# Lymphocyte antigen 86 and a 70-residue helical minibinder: the interface, swap by swap

The target is lymphocyte antigen 86 from Neobatrachia (possibly one domain of it).

Target: MPVAKGRKRTKGLFGKEKDRFCTMKDFSIFLFAFCCLYLGEMKEWPRHTVCRMKNVEVYYKSCDPLQDIGVSFNPCPLGDRDHVNLTIGVILRHHINSLFCNVNIFNNGHKLLNYEETFCDHLQRYSFCRKKKGEFVLFHHPVRIPISFIPQGNFRILTQLLNEDNLTIACADFNINIA

Starting binder: NQEELDALEKKYKRDIKILTIMIKITKKRLKEFKGDEDGKAAIKIEILIALVLLRYSQKQLEKVQKRKAQ

Co-folded model of the target and the binder:
């Protein structure tokens, strides 16, 4: 038969246990509310089609929660062409004195490599390196893409541009399918 | 399948050699470029693309050589 002890409470830590419950409950509610606010608003930008050919598909989404980004290649790269007009349009939410590019490449969900590059400093001055918050950056120029070296497969390329304060200038999450 | 591994190794070694030369030439083109600032940025973007492809080829070669050693 069960013994008539059971619970106990036991330690006789009288008033402190009650205060502990109330304090932990209030703190948990505050932490939960803070975590919900910290998740922030999430913006889902549309998927953009850059290329849709028989052997090459390129799509992207902005990974900047605060703005979409314009990216195009014209013409779409093919095996017999290695120059495309690259167009990038973005509104600067932050100034640029230095611009850092961080590229992460994934294949089948696994990170293959990371590459970092600097575009702006006191020695490298391009038109967009001196633009201020609120200005529109439109980059439009032919770029050579060495098509014969691009591997077959399905790749994700996460391209992030950050300023000297580590603030996001632009972010594009590419999905590239090459047959 | 040793023949496929040998072929892949030869391919990536060739690609690395060509990409290395391409990067050197393109860096020289950037240094000597006399056009506008956006033209310089475009050449730097071309170098970045080639460097990414070079690093990919190097990692693939490393994987092939590791498999051949097994």
């Amino acid at each position: 038969m069960p013994v008539a002890k059971g619970r106990k409470r036991t330690k006789g830590l009288f008033g402190k246990e009650k205060d502990r419950f109330c304090t932990m409950k209030d703190f948990s509610i505050f932490l939960f509310a803070f975590c919900c606010l910290y998740l922030g608003e999430m913006k889902e930008w549309p998927r953009h089609t850059v290329c849709r050919m028989k052997n090459v598909e390129v799509y992207y989404k902005s990974c900047d929660p605060l703005q979409d980004i314009g990216v195009s290649f014209n013409p779409c790269p093919l095996g017999d062409r290695d120059h495309v007009n690259l167009t990038i349009g973005v509104i600067l939410r932050h100034h640029i004195n230095s611009l850092f590019c961080n590229v992460n490449i994934f294949n089948n969900g696994h990170k293959l490599l990371n590459y970092e590059e600097t575009f702006c400093d006191h020695l490298q001055r391009y038109s967009f390196c001196r633009k201020k918050k609120g200005e529109f950056v439109l980059f439009h120029h032919p770029v050579r893409i060495p098509i014969s070296f691009i591997p077959q497969g399905n790749f994700r390329i996460l391209t992030q541009l950050l300023n000297e304060d580590n603030l996001t200038i632009a972010c594009a999450d590419f999905n590239i399918n090459i047959a | 399948n040793q023949e496929e591994l040998d072929a892949l190794e030869k391919k990536y070694k060739r690609d690395i050699k060509i990409l290395t030369i391409m990067i050197k030439i393109t860096k020289k083109r950037l240094k000597e470029f006399k056009g506008d600032e956006d033209g310089k940025a475009a050449i730097k973007i071309e170098i970045l693309i080639a460097l990414v492809l070079l690093r990919y080829s190097q990692k693939q070669l490393e994987k092939v050589q590791k498999r051949k050693a097994q």

Every structure and every binding outcome below was computed; nothing here was measured at the bench.

## The middle of helix 2

The first mutant carried I45R and L51F, both in the binder's helix 2. I45 had packed against the target's L86, F119 and F139, and L51 against the target's Y115. I45R plus L51F: predicted binding deteriorated sharply versus the incumbent, meaning the best design so far, so the starting binder stayed. The model settled on no reliable arrangement for either new side chain. A plausible reason is that arginine put a charge where a greasy side chain had sat among greasy neighbours, though L51F can't be cleared of blame.

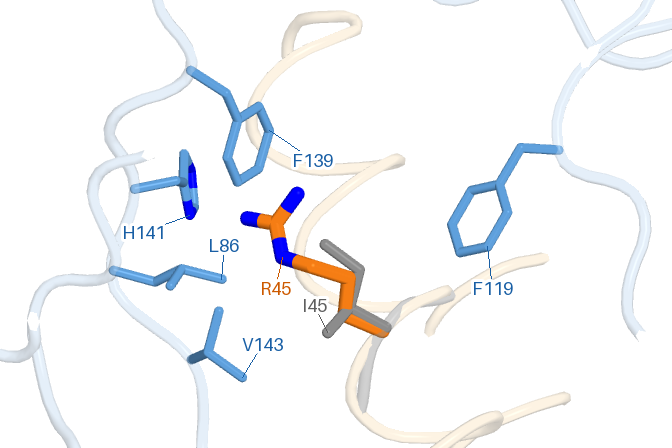
Close-up of I45R laid onto the earlier design's pose, with the old side chain gray, the new one orange and target residues L86, F119, F139, H141 and V143 blue. Only one of the repeated predictions is pictured each time, with dashes for its possible hydrogen bonds; the text counts only contacts that most of the models share.

Next came A42L, L51M and V52Y, again in helix 2. A42 had rested on the target's H141, while L51 and V52 had both packed against the target's Y115. Honestly, the triple mutant looked like a step backward in the predictions, and the incumbent stayed. L42 gained the target's F139 alongside H141, but M51 had no steady contact and Y52 moved to the target's L113. Losing both side chains from Y115 may have cost more than L42 added.

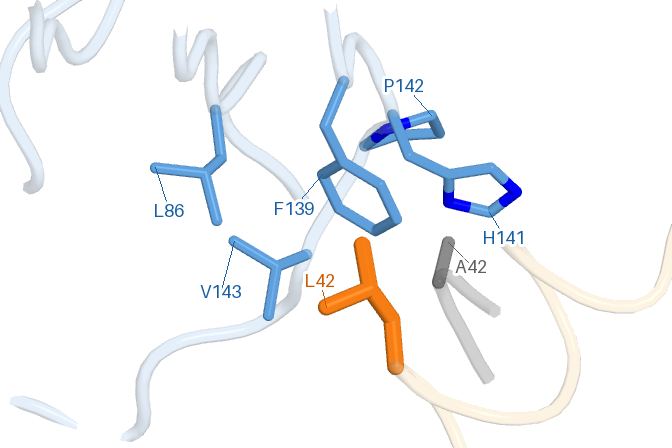
Close-up of A42L, with target residues L86, F139, H141, P142 and V143.

The third mutant combined D38K, K44T and K63Y. The binder's D38 had hydrogen-bonded to the target's S127 and packed on F139. K44 had done more: a salt bridge to the target's E117, hydrogen bonds to Q124 and the backbone of T118, and packing on E117, F119 and Y126. K63 had only grazed the target's L112. With these swaps, the model says the binder may well bind the target less avidly, so the incumbent held its place. K38 made only glancing contacts, Y63 made no steady one, and T44 kept F119 and Y126 but lost E117. Threonine has no charge to pair with that glutamate, which probably hurt, though D38K could have contributed too.

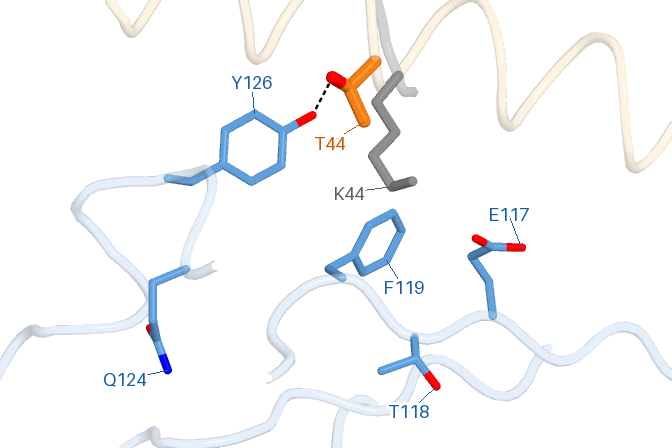
Close-up of K44T, with target residues E117, T118, F119, Q124 and Y126.

## Helix 2 along target residues 142–146

E46L and I49V were tried together. The binder's E46 had packed on the target's V143 and R144 and hydrogen-bonded to R144's backbone; I49 had packed on P146. Benchmarked against the incumbent, this mutant ranked about equally for predicted binding, and it wasn't carried forward. L46 packed on the target's R144 and P146, and V49 stayed on P146. The likely reading is that new apolar contact made up for the lost polar one.

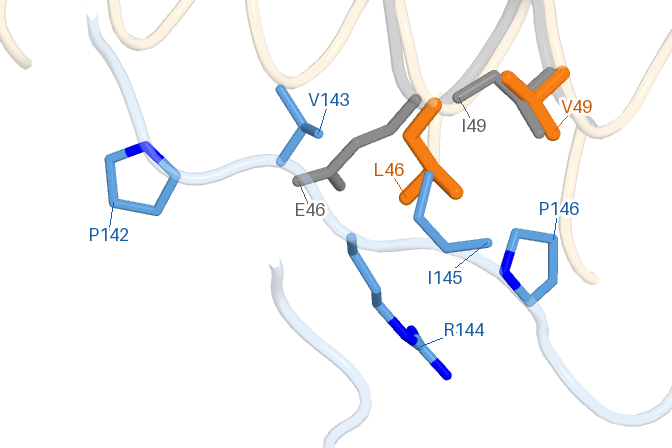
Close-up of E46L and I49V, with target residues P142, V143, R144, I145 and P146.

Then A42N, K44E and L53I went into the same incumbent. A42 still sat on the target's H141, K44 still paired with E117, and L53 packed on the target's P146, F149 and I150. Predicted binding with this trio worsened, and by a lot, so it was dropped. N42 kept H141 and added a hydrogen bond to P142's backbone, and I53 kept all three of its contacts. E44, however, reached only Q124 and Y126. Swapping a positive charge for a negative one near the target's E117 is the obvious suspect, since like charges repel.

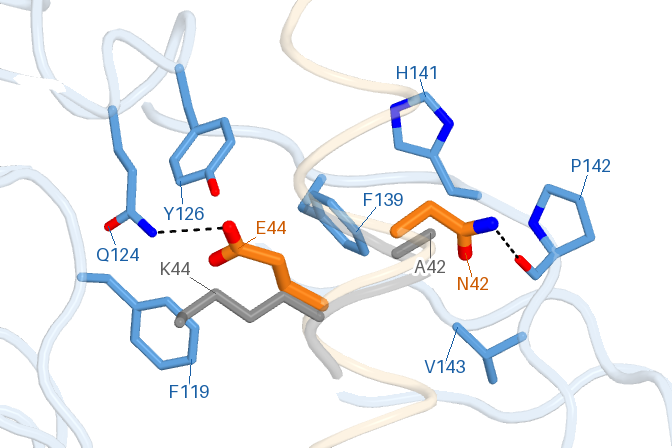
Close-up of K44E and A42N, with target residues F119, Q124, Y126, F139, H141, P142 and V143.

## Around the 125–127 loop

This mutant paired E37M with A42Y. The binder's E37 had packed on the target's Y126, hydrogen-bonded to S127's backbone and formed a salt bridge with R130; A42 was on H141 as before. E37M plus A42Y: predicted binding improved over the incumbent, and the pair became the new incumbent. M37 packed on the target's Q124, R125 and Y126, and Y42 covered both F139 and H141. The pose also shifted. The extra apolar and aromatic surface may explain the gain, but the two swaps can't be separated here.

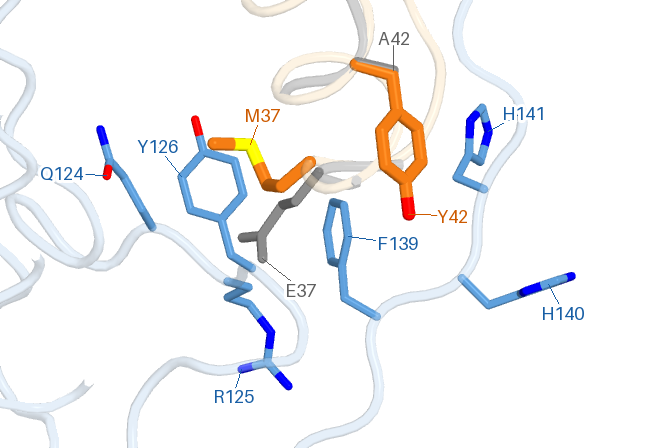
Close-up of E37M and A42Y, with the old binder laid onto the new pose and target residues Q124, R125, Y126, F139, H140 and H141.

On that background came L51A and R55Q. In the shifted pose, the binder's L51 barely brushed the target's L113, while R55 packed on L112 and hydrogen-bonded to its backbone. Honestly, this one looked like a step backward in the predictions, and the incumbent stayed. A51 touched the target's Y115, and Q55 packed on L113 with a hydrogen bond to N114's backbone. Since both new residues had contacts, the local picture doesn't explain the drop; the pose moved again, which muddies things.

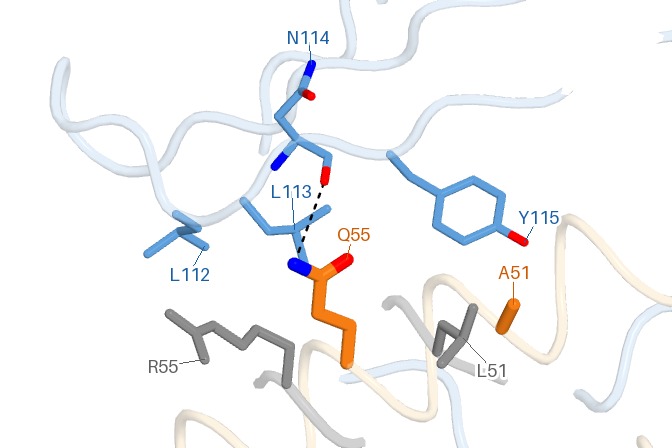
Close-up of R55Q and L51A, with target residues L112, L113, N114 and Y115.

M37G, Y42A and V52I followed. M37 and Y42 had the contacts just described, and the binder's V52 packed on the target's I105. With these swaps, the binder may well bind the target about as before, by the model's reckoning, so the incumbent wasn't replaced. G37 scarcely met R125 and Y126, A42 kept only H141, and I52 stayed on I105. Neighbours seem to have compensated: A41 picked up the target's F139, and K44 picked up F119.

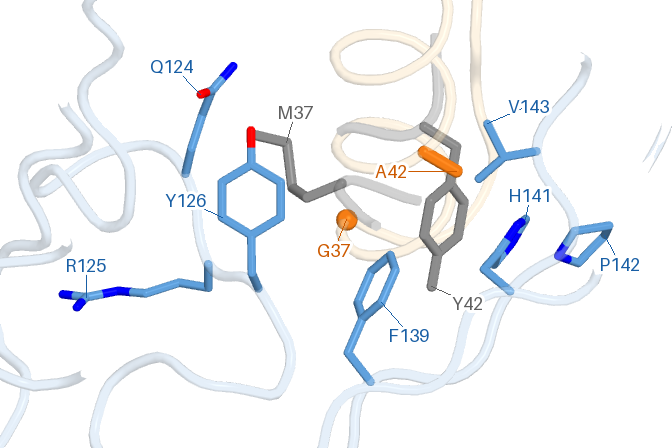
Close-up of Y42A and M37G, with target residues Q124, R125, Y126, F139, H141, P142 and V143.

The next mutant held A41L, Y42A and L51M. The binder's A41 had packed only on the target's Y126, Y42 on F139 and H141, and L51 had just skimmed L113. Benchmarked against the incumbent, it ranked higher for predicted binding and took over as incumbent. L41 packed on the target's F119, Y126 and F139; A42 kept H141, and M51 still only skimmed L113. A larger apolar side chain among three aromatics is the likeliest help, though the swaps came as a set.

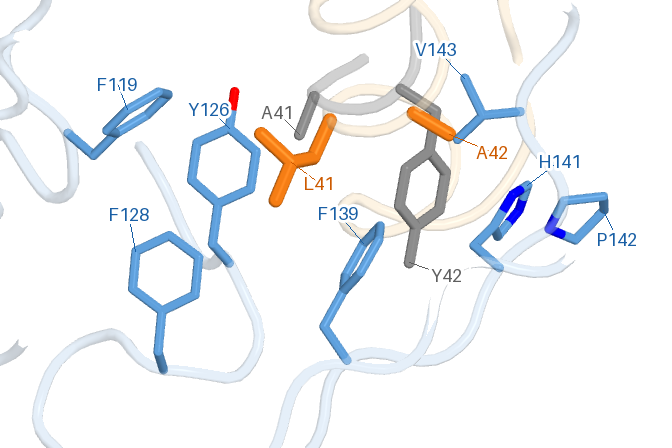
Close-up of Y42A and A41L, with target residues F119, Y126, F128, F139, H141, P142 and V143.

## Helix 1 and the far end of helix 2

L19W sits in helix 1 and Y56H in helix 2. The binder's L19 had packed on the target's F149, and Y56 on N107, P151 and F155. Predicted binding with the pair roughly held, and the incumbent stayed. W19 reached the target's P146 as well as F149, while H56 touched L112 and P151. Gains at W19 were probably offset nearby, as D15 and I18 lost F149 and M22 lost P146.

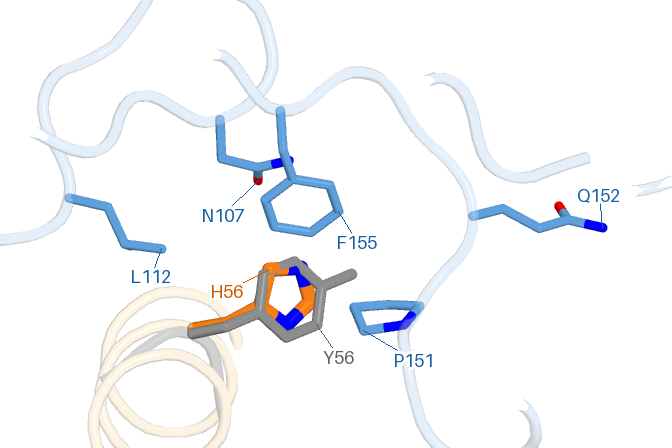
Close-up of Y56H, with target residues N107, L112, P151, Q152 and F155.

D15K, A42L and L48A were next. The binder's D15 had packed on the target's F149, A42 on H141, and L48 on Y115. D15K, A42L and L48A: predicted binding deteriorated heavily versus the incumbent, which stayed. K15 remained on F149 and L42 spread over F139, H141 and P142, but A48 lost its steady contact. K44 also lost the target's E117. Shrinking L48 probably left Y115 poorly covered, though no single swap is proven guilty.

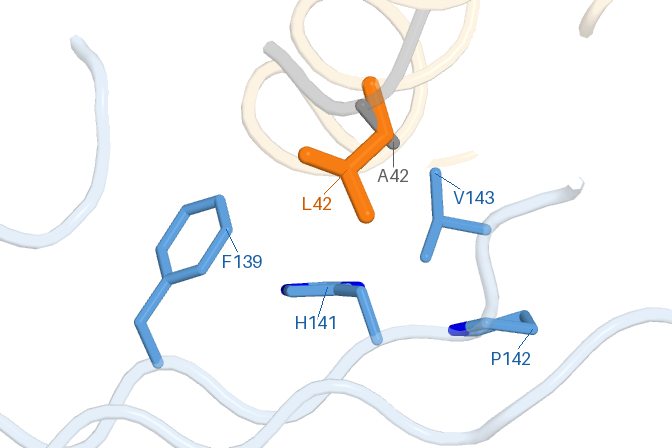
Close-up of A42L, with target residues F139, H141, P142 and V143.

## The F119, Y126 and F139 patch

F33K, L41M and V52I came together. F33, in the binder's loop, had no steady contact; L41 packed on the target's F119, Y126 and F139, and V52 on I105. Honestly, it looked like a wash in the predictions, so the incumbent was kept. K33 still touched nothing steadily, I52 stayed on I105, and M41 kept its three aromatics and added F128. Methionine is also apolar and of similar size, which fits the flat result.

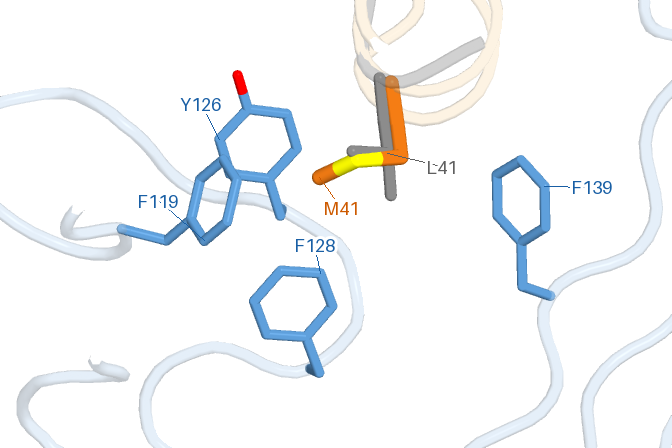
Close-up of L41M, with target residues F119, Y126, F128 and F139.

L41K, K44Q and L48F hit the same patch. L41 had its three aromatics, K44 its salt bridge with the target's E117, and L48 its packing on Y115. With these swaps, the binder may well bind the target far less avidly, according to the model, and the incumbent stood. K41 took over the salt bridge with E117 and still packed on the aromatics, Q44 hydrogen-bonded to Y126, and F48 covered V103, I105 and Y115. On paper those contacts look healthy, so they don't explain the size of the drop.

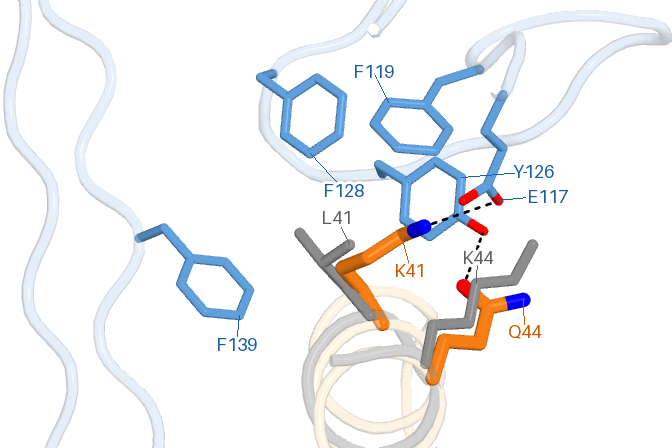
Close-up of L41K and K44Q, with target residues E117, F119, Y126, F128 and F139.

L41V, K44I and I45V changed three neighbours at once. L41 and K44 were as above, and the binder's I45 packed on the target's F139 and V143. Benchmarked against the incumbent, the mutant ranked about equally for predicted binding and wasn't adopted. V41 packed on Y126, F128 and F139, I44 on Y115 and F119, and V45 on V143 alone. Apolar contact from I44 may have paid for the lost salt bridge.

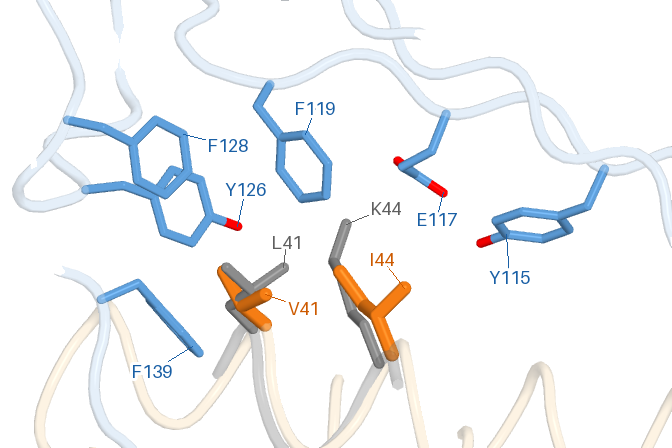
Close-up of L41V and K44I, with target residues Y115, E117, F119, Y126, F128 and F139.

## R144, the 125–126 loop and P151

L19M and E46H were paired. L19 had packed on the target's F149; E46 had packed on V143 and R144 and hydrogen-bonded to R144's backbone. Predicted binding roughly held, with no change of incumbent. M19 stayed on F149 and H46 kept only R144. Swapping one apolar side chain for another at 19 was probably harmless, and E46's extra contacts seem to have been worth little.

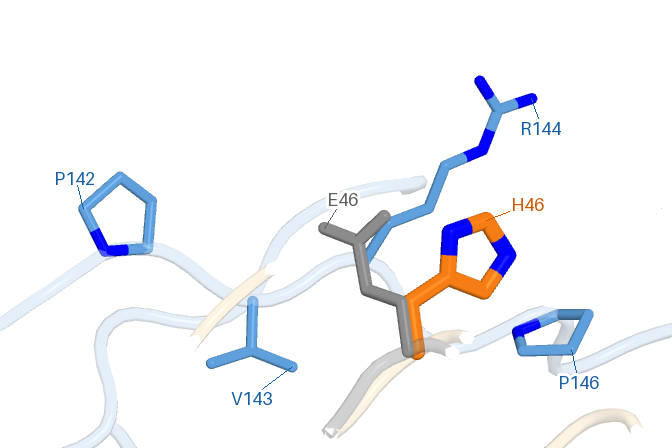
Close-up of E46H, with target residues P142, V143, R144 and P146.

D15H, T26S and M37E followed. The binder's D15 had packed on the target's F149, T26 had touched nothing steadily, and M37 had packed on R125 and Y126. D15H, T26S and M37E: predicted binding held about steady versus the incumbent, which stayed. H15 kept F149, S26 stayed out of contact, and E37 kept R125 and Y126. Unchanged contacts are the simplest reason for an unchanged ranking.

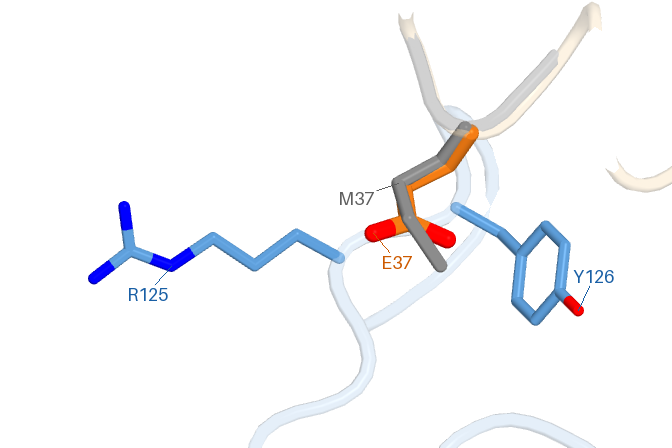
Close-up of M37E, with target residues R125 and Y126.

The L19N, Y56E mutant revisited two positions: L19 on the target's F149, and Y56 on N107, P151 and F155. Honestly, it looked like a step backward in the predictions, and the incumbent stayed. N19 lost steady contact altogether, and E56 kept only P151. Polar and charged groups probably made poor substitutes beside F149 and F155, though the two swaps weren't separated.

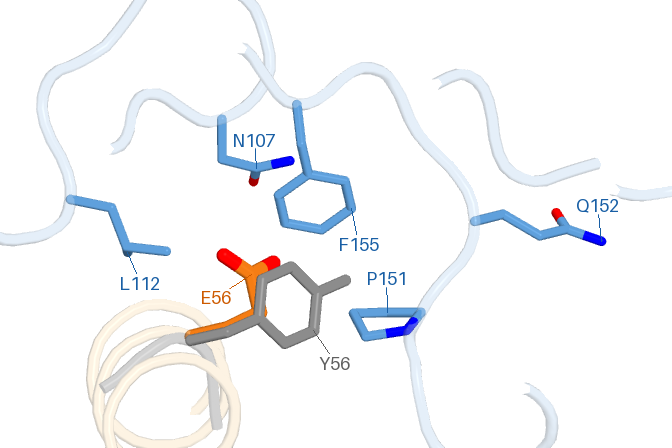
Close-up of Y56E, with target residues N107, L112, P151, Q152 and F155.

The overall best was therefore the A41L, Y42A, L51M mutant. Relative to the start, it carries E37M, A41L and L51M, with alanine back at 42, and it is predicted to bind better than the starting design.

Final binder: NQEELDALEKKYKRDIKILTIMIKITKKRLKEFKGDMDGKLAIKIEILIAMVLLRYSQKQLEKVQKRKAQ

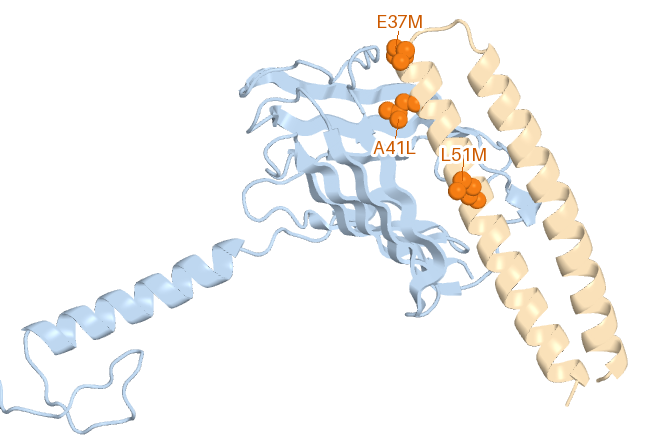
The whole final complex, target pale blue and binder pale orange, with the side chains that differ from the start as orange spheres.

## What this target wants from a binder

The predictions favor an apolar ridge on helix 2. Position 41 faces the target's F119, Y126 and F139, where leucine, methionine and valine all kept pace and lysine appeared only in a heavy loss. Position 45 wants isoleucine or valine, not arginine. Position 48 is best left as leucine: alanine and phenylalanine both came with big drops, though never alone.

At 44, lysine suits the target's E117. Isoleucine was tolerated alongside other swaps, so the salt bridge isn't strictly essential, but glutamate is the one to avoid. At 42, alanine is a safe choice; leucine sat in two losing mutants, while tyrosine was in one that gained.

On helix 1, position 19 should stay apolar against the target's F149. At 56, tyrosine or histidine looks safer than glutamate. Positions 37 and 46 are forgiving, so they are reasonable places to adjust other properties. Position 51 stays unresolved, since methionine turned up in both a losing and a winning set.